# Side-chain preferences at a nanobody interface with a ubiquitin-like protein

The target is a ubiquitin-like domain-containing protein from Lymnaeoidea, possibly a single domain of it: MMSGDAVRYCRIEFHCQINQRTISLHQADCGTLTRIMNLKKDLENVFGLPPDQQEWYIREIQLHNEQNLQYYGIKDNSGNRNPFKIFVKNR

The starting binder is a nanobody (VHH): QVQLQESGGGLVQPGGSLRLSCAASGSISSINFLGWYRQPPGKQREWVATITNVGREHYADSVKGRFAISRDNAKNTVYLQMNDLKPEDTAVYYCNAFDGNVDSWGQGTQVTVSS

Backbone model:
Amino acid sequence: MMSGDAVRYCRIEFHCQINQRTISLHQADCGTLTRIMNLKKDLENVFGLPPDQQEWYIREIQLHNEQNLQYYGIKDNSGNRNPFKIFVKNR
Amino acid sequence: QVQLQESGGGLVQPGGSLRLSCAASGSISSINFLGWYRQPPGKQREWVATITNVGREHYADSVKGRFAISRDNAKNTVYLQMNDLKPEDTAVYYCNAFDGNVDSWGQGTQVTVSS
Repeated sequence: MMSGDAVRYCRIEFHCQINQRTISLHQADCGTLTRIMNLKKDLENVFGLPPDQQEWYIREIQLHNEQNLQYYGIKDNSGNRNPFKIFVKNR
Repeated sequence: QVQLQESGGGLVQPGGSLRLSCAASGSISSINFLGWYRQPPGKQREWVATITNVGREHYADSVKGRFAISRDNAKNTVYLQMNDLKPEDTAVYYCNAFDGNVDSWGQGTQVTVSS
């Protein structure tokens, strides 16, 4: 159980890019303490890419599989706030 | 939306050091990404470094080991310590605050590294 249960999910807008072209947008509520590898597995069918072919970026920062969103400063964005943007590039 | 003002730029010899400061008009403690970008003469603006709201630091390859980003939430200030400066570090340096969606930019401070 997370202490205090204060931060659980964040609304993410995924910008999926294939060959440097944005091909789709997808929004999901992502657990902020969930390992990024597990988020990639959950979204494999959405992107049509296995996790090892998904490279996730916030701006210039690549998100690594063994970390979680909170590691990158994404703690809470639930409710009516604008979603965080993550770019998904095909490896 | 926070207002940002850079300072600390100047003329320095190669191998020298400079510390840039970025003062914010309000609290920076909850801003997800605070960072530095630079625009070399005649080139596009490029990313230099980012510090997250949890204190994680990220650097462009060209500055790793030479530059250090830090933040002082009590003073609402972000710093860039630049060591072992090279002529290719010459640029206008911009402070940036990014909340995951919207950017705030400072007006820039000139750094010139000249032999």

Residues are numbered sequentially along each chain, not by an antibody scheme. All structures are computed, and every gain, loss or lack of change is likewise an estimate rather than a measurement.

The site comprises the target's loop from I58 to I61, the helical Y71 and Y72 with the loop that follows, and the stretch around N82 and F84. In the starting design, the binder's framework residue Y37 hydrogen-bonds to target R59 and E60, while framework W47 rests on E60. CDR2 covers target I61, Y71, Y72 and G73, CDR1 reaches target I58, G73 and F84, and CDR3 meets target R59 and N82. Each trial mutates the best design so far and is compared with it.

## The flanks near target G73 and N82

Trial 1 makes T52Y+N101W, where binder T52 lies against target Y72 and binder N101 against target N82. The pair is predicted to weaken binding and is dropped. The tyrosine adds target I61, and the tryptophan spreads over target E13, N82, P83 and K85. These broader contacts do not explain the loss, and neither mutation can be blamed alone.

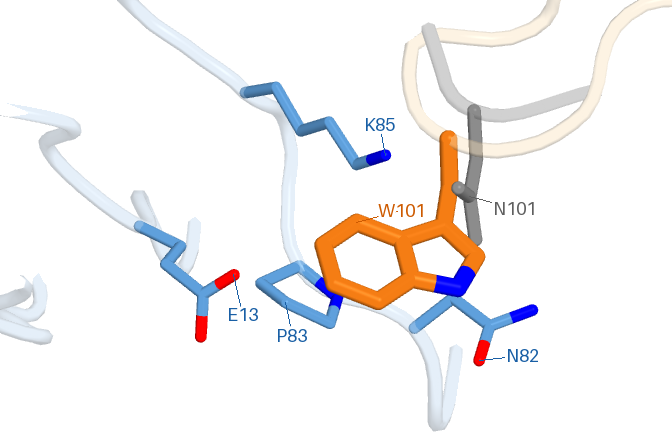
N101W beside target E13, N82, P83 and K85, with the old side chain in gray, the new one in orange and target residues in blue. Dashes in these pictures mark polar contacts in a single prediction; a bond that most other predictions lack is treated as absent in the text.

In trial 2, N53Y replaces a CDR2 asparagine that touches target G73 and hydrogen-bonds to its backbone. Predicted affinity is higher, and Y53 is carried forward. The ring gives up the hydrogen bond but lies against both G73 and K75 of the target, and the backbone of binder S30 gains a hydrogen bond to K75. Packing against the lysine's long side chain plausibly outweighs the lost polar contact.

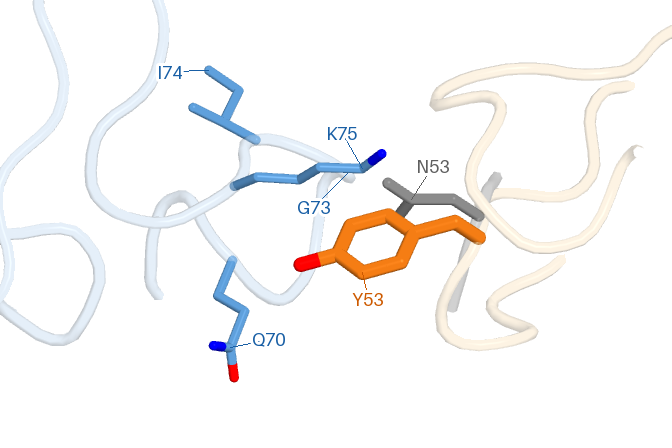
N53Y with target Q70, G73, I74 and K75.

## CDR3 and CDR1 around target R59 and F84

Trial 3, F98D, changes a CDR3 ring that rests on target R59. The result is a large predicted loss, although D98 forms a salt bridge with that arginine. Binder D103 already pairs with R59, so a second carboxylate may gain too little to repay the cost of shedding its water.

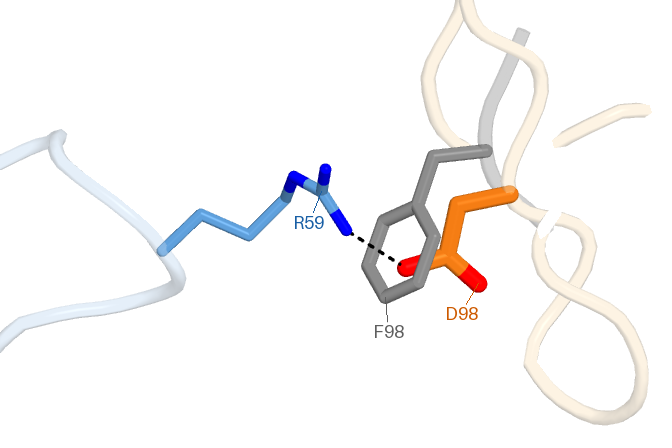
F98D beside target R59.

Binder N96, also in CDR3, only grazes target R59, and trial 4 makes N96E. This is predicted to weaken binding greatly. Again the new acid forms a salt bridge with R59, and again the likely cost is a partly buried charge near other acids, including target E60.

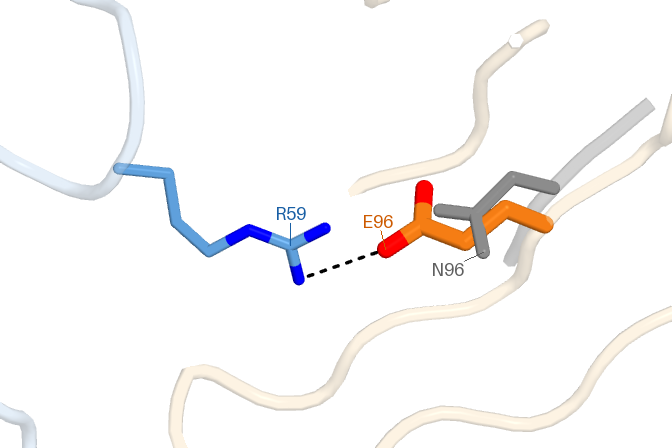
N96E beside target R59.

Trial 5 combines F33T+G100F. Binder F33, in CDR1, contacts target I58, G73 and F84, whereas binder G100 hardly reaches F84. Predicted affinity is lower. F100 finds target K75, N77 and F84, but T33 only brushes target Y72 and G73. Losing the CDR1 ring may cost more than the CDR3 ring returns, though the two effects are not separated.

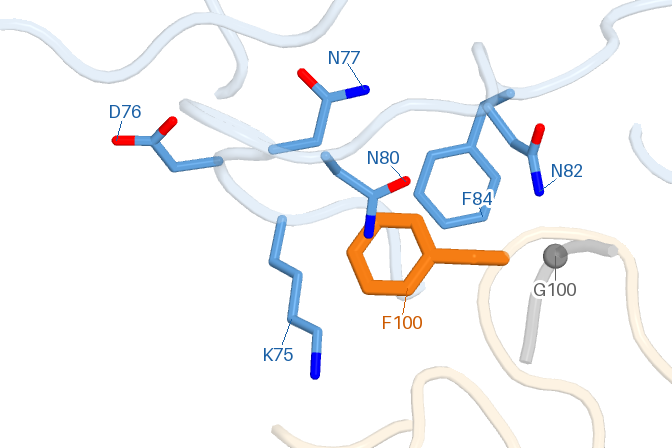
G100F among target K75, D76, N77, N80, N82 and F84.

## CDR2 on the target helix, with changes in CDR3

Trial 6 applies H58F+G100N to the design carrying N53Y. Binder H58 sits against target I61 and Y72, and G100 has only its marginal contact with target F84. The combination is predicted to be beneficial, and both mutations are kept. Binder F58 retains the histidine's partners and adds target Y71, while N100 just reaches target N82. Elsewhere, binder N96 gains a hydrogen bond to target R59. A nonpolar ring should suit an isoleucine and two tyrosines, but the credit belongs to the pair.

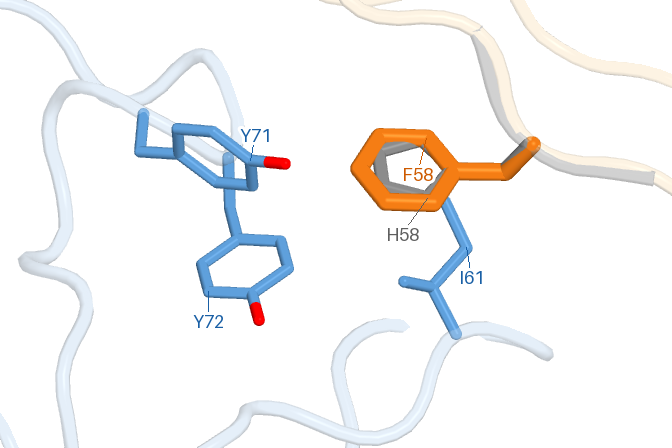
H58F against target I61, Y71 and Y72.

In trial 7, R56L+F98W alters the binder arginine lying on target Y71 and the phenylalanine lying on target R59. A predicted loss follows. L56 still meets Y71, and W98 extends to target I58 and F84, but binder F33, W47 and T52 each lose a contact. The bulky indole may disturb its neighbours, or leucine may lack something that arginine supplies.

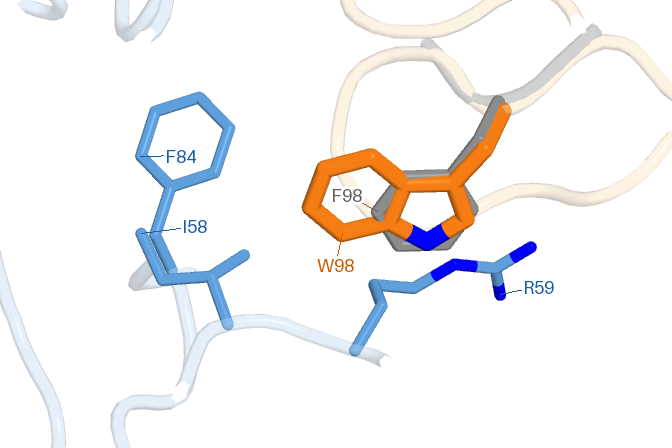
F98W with target I58, R59 and F84.

## The loop bearing target K75

Trial 8 introduces S30D in CDR1, where the serine's backbone hydrogen-bonds to target K75. The mutation is predicted to be neutral and is not retained. D30 keeps the same bond, as might be expected of a main-chain contact. It forms no salt bridge of its own, and one between binder D99 and target K75 disappears.

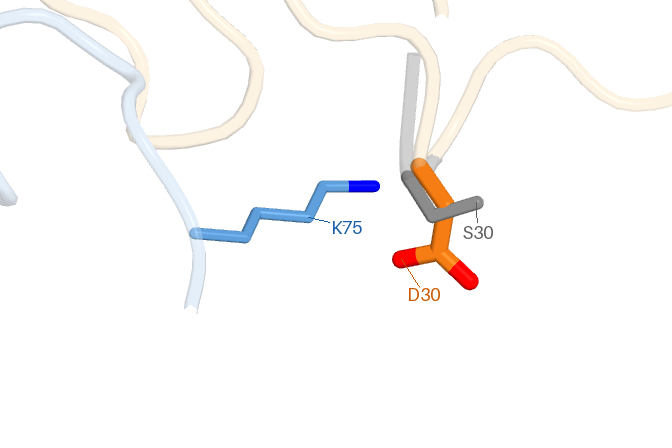
S30D near target K75.

Trial 9 makes Y53L+D103I, replacing the ring on target G73 and K75 and the acid paired with target R59. Together they are predicted to be deleterious. L53 still touches K75, but I103 has no stable contact with the target. The missing salt bridge and the smaller surface at binder position 53 are both plausible causes.

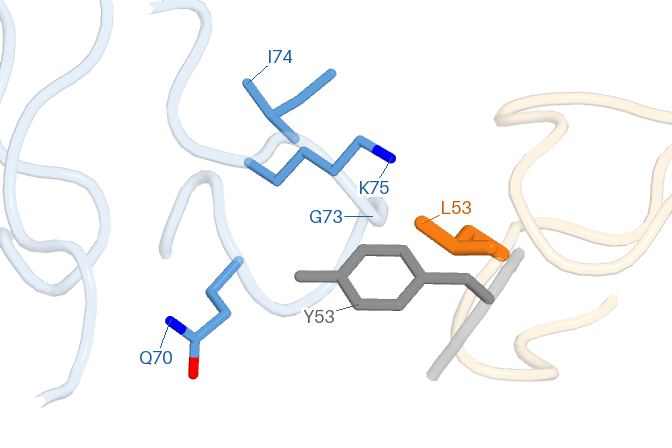
Y53L with target Q70, G73, I74 and K75.

## Side chains facing target R59 and Y71

Trial 10, N96W, replaces the binder asparagine that now hydrogen-bonds to target R59. Predicted affinity falls. The tryptophan leans on R59 without that bond, and binder F33 loses touch with the arginine. Taken with N96E, this suggests that the position suits a small, uncharged polar group.

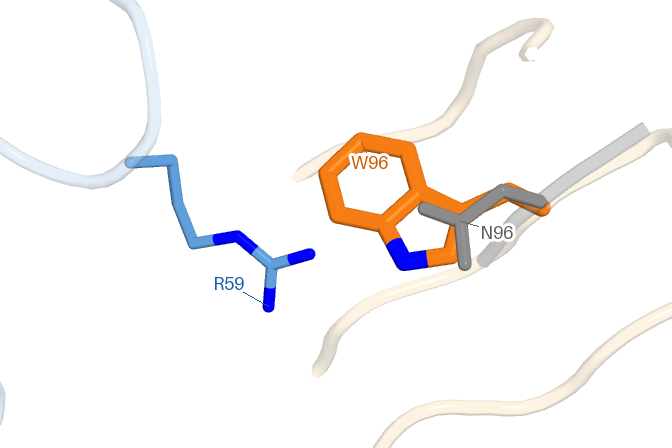
N96W beside target R59.

In trial 11, R56F changes only the CDR2 arginine that lies along target Y71. It is predicted to weaken binding. The phenylalanine also contacts Y71, while binder N101 parts from target F84. Since leucine here also accompanied a loss, arginine's flexibility and polar tip may fit better than a purely hydrophobic group.

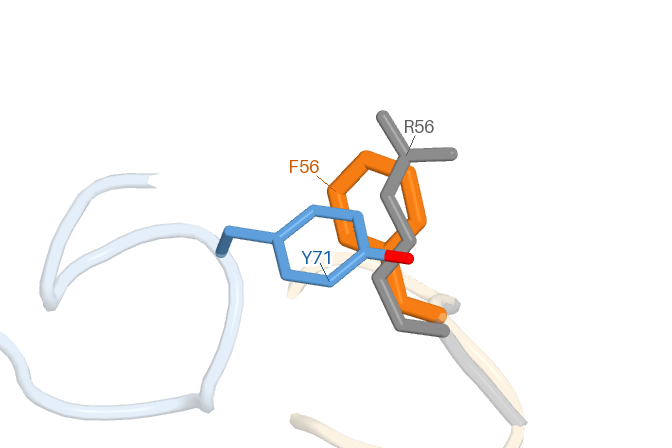
R56F against target Y71.

Trial 12 returns to the binder ring on target R59 with F98N. Predicted affinity is essentially unchanged, and F98 stays. The asparagine still lies against R59, so an aromatic ring appears dispensable. Because asparagine and aspartate are similar in size, the large loss with F98D probably arises from charge.

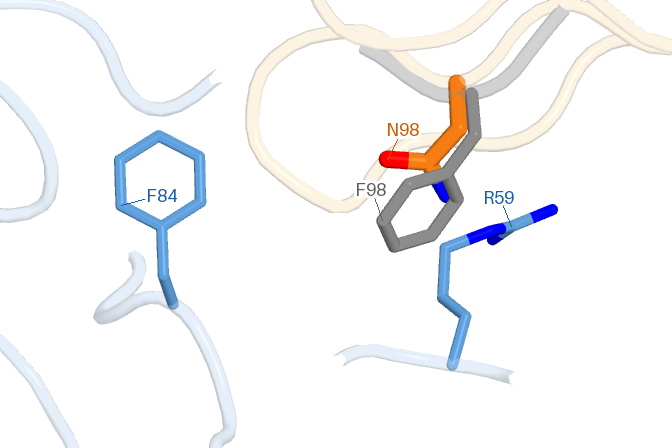
F98N with target R59 and F84.

Trial 13 makes F33E+F98A. At this stage binder F33 touches target I58, R59, Y72 and G73, and binder F98 also rests on R59. Predicted affinity is far lower. E33 exchanges that broad packing for a salt bridge with R59, which A98 scarcely reaches. Lost nonpolar surface and another acid beside the arginine could each contribute.

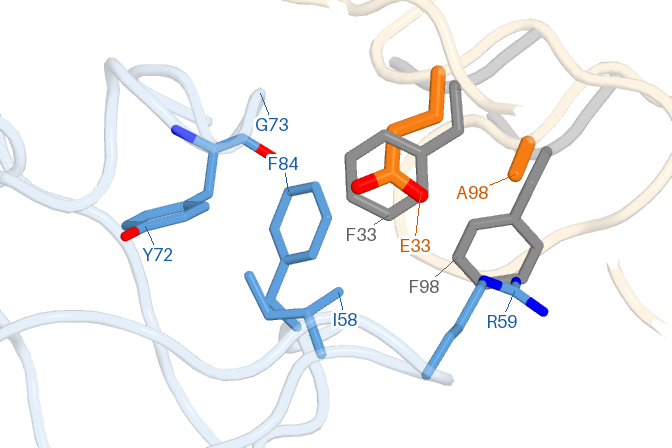
F33E+F98A among target I58, R59, Y72, G73 and F84.

With F98Y, trial 14 adds a hydroxyl to the ring on target R59. The predicted effect is neutral, and the mutation is set aside. Y98 keeps the contact, while binder D99 switches its salt bridge from target K75 to target R81. The hydroxyl seems to be accommodated without finding a useful partner.

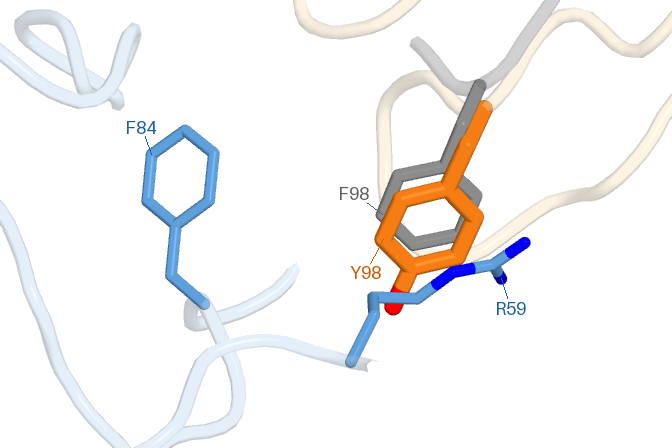
F98Y with target R59 and F84.

## The CDR1 and CDR2 surface

Trial 15 makes S30Y, at the binder residue whose backbone bonds to target K75. Neither a gain nor a loss is predicted, so serine remains. The bond persists with tyrosine as it does with aspartate, which suggests that the side chain matters little here.

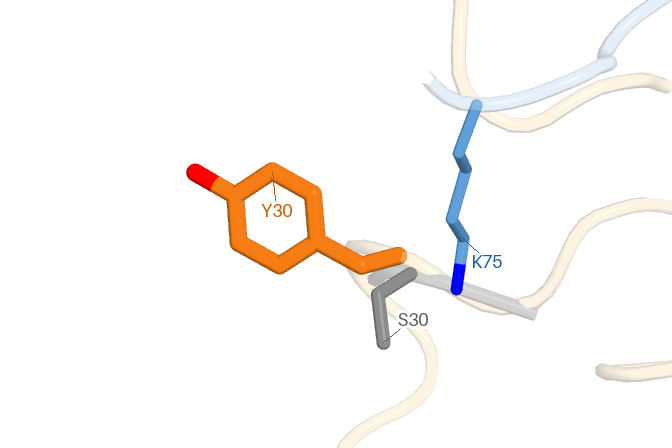
S30Y near target K75.

In trial 16, F33P replaces the ring that spans target I58, R59, Y72 and G73. The mutation is predicted to be strongly deleterious. Proline makes only glancing contact with R59, and binder T52, D99 and N101 also lose interactions. This single change shows that position 33 matters in the model, probably through the ring's packing, although proline may also distort the backbone.

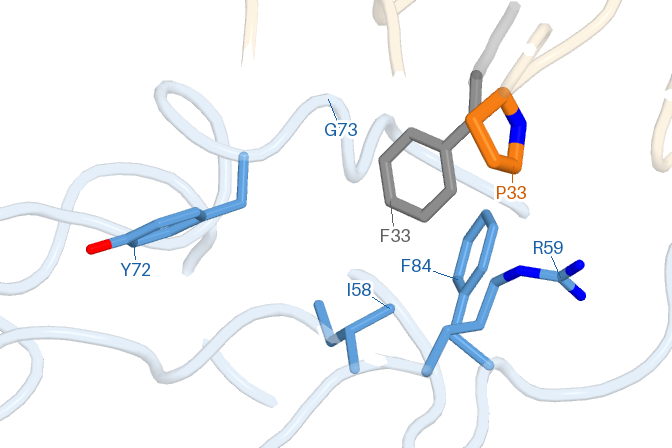
F33P among target I58, R59, Y72, G73 and F84.

Trial 17, F58Y, modifies the CDR2 ring seated against target I61, Y71 and Y72. Binding is predicted to weaken. The tyrosine keeps I61 and Y72 but loses Y71, and binder F33 and W47 give up some packing, though polar contacts appear elsewhere. Both histidine and tyrosine miss target Y71, so the patch may prefer a wholly nonpolar ring.

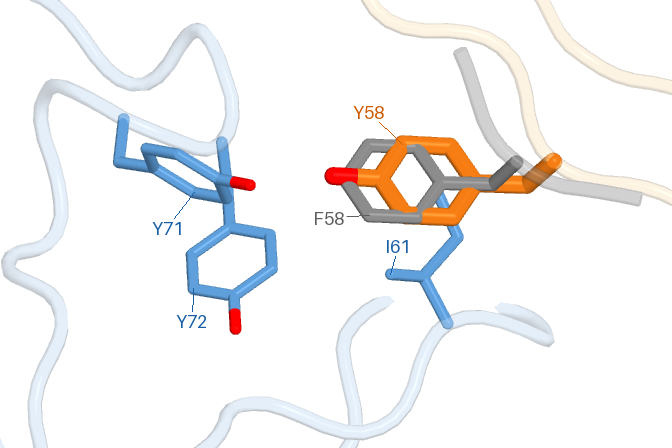
F58Y against target I61, Y71 and Y72.

Trial 18 makes N32D in CDR1, where the asparagine hydrogen-bonds to the backbone of target G73 and touches target F84. The mutation is predicted to strengthen binding and is kept. D32 stays on F84 and trades the hydrogen bond for salt bridges with target K75 and R81. Binder N100 now engages target R81 and N82, while binder D99 loses its pairing with K75. The likely benefit is a carboxylate placed between two basic side chains with almost no change in shape.

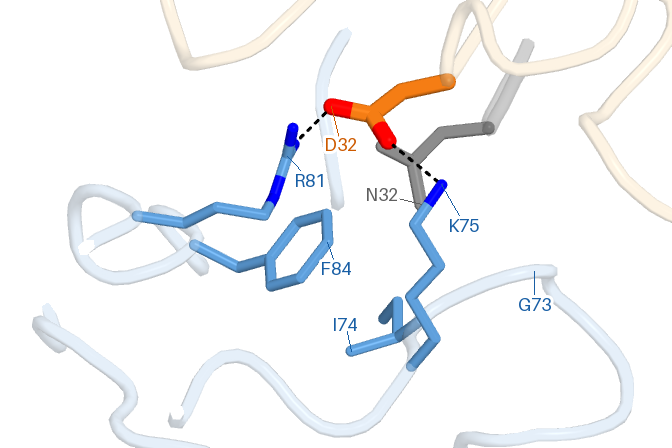
N32D with target G73, I74, K75, R81 and F84.

## The interface as a whole

The best design overall carries N32D+N53Y+H58F+G100N, and its predicted affinity is far higher than that of the starting nanobody. Its interface is modelled with confidence.

Its sequence is: QVQLQESGGGLVQPGGSLRLSCAASGSISSIDFLGWYRQPPGKQREWVATITYVGREFYADSVKGRFAISRDNAKNTVYLQMNDLKPEDTAVYYCNAFDNNVDSWGQGTQVTVSS

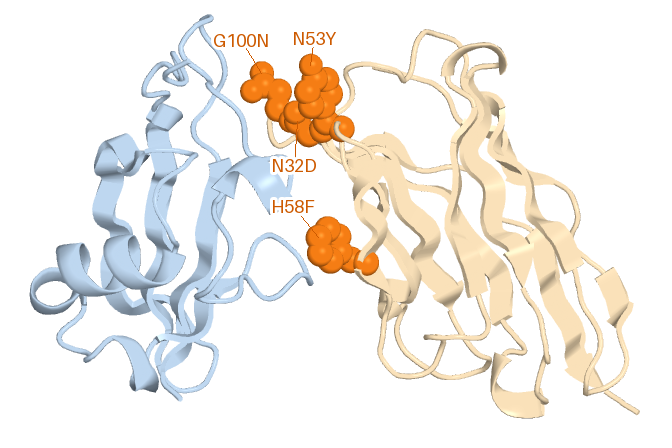
The final complex, with the target in pale blue, the binder in pale orange and the side chains that differ from the start as orange spheres.

The predictions favor a binder that treats the target's basic residues differently. Target K75 and R81 suit an aspartate at binder position 32, supported by Y53 against the lysine and D99 paired with the arginine. Target R59 is already served by binder Y37, D103 and the small, neutral N96. Every design that gives it another acid, at binder position 96, at 98 or, in a double mutant, at 33, has a large predicted loss despite the new salt bridge.

For packing, the predictions favor phenylalanine at binder position 33, against target I58, and at binder position 58, against target I61, Y71 and Y72, with binder W47, T50 and T52 filling out that surface. Arginine is preferred at binder position 56, where in the final model it both lies on target Y71 and hydrogen-bonds to its backbone. Binder N100 and N101 bond to the target backbone at N82 and P83, although neither is tested alone. Binder position 30 tolerates both substitutions tried, and position 98 accepts phenylalanine, tyrosine or asparagine.

The changes to avoid are further acids at target R59, removal of the binder's F33 ring, tryptophan at position 96, a hydrophobic replacement for R56 and a hydroxyl on F58. Larger side chains that simply touch more of the target do not reliably raise predicted affinity.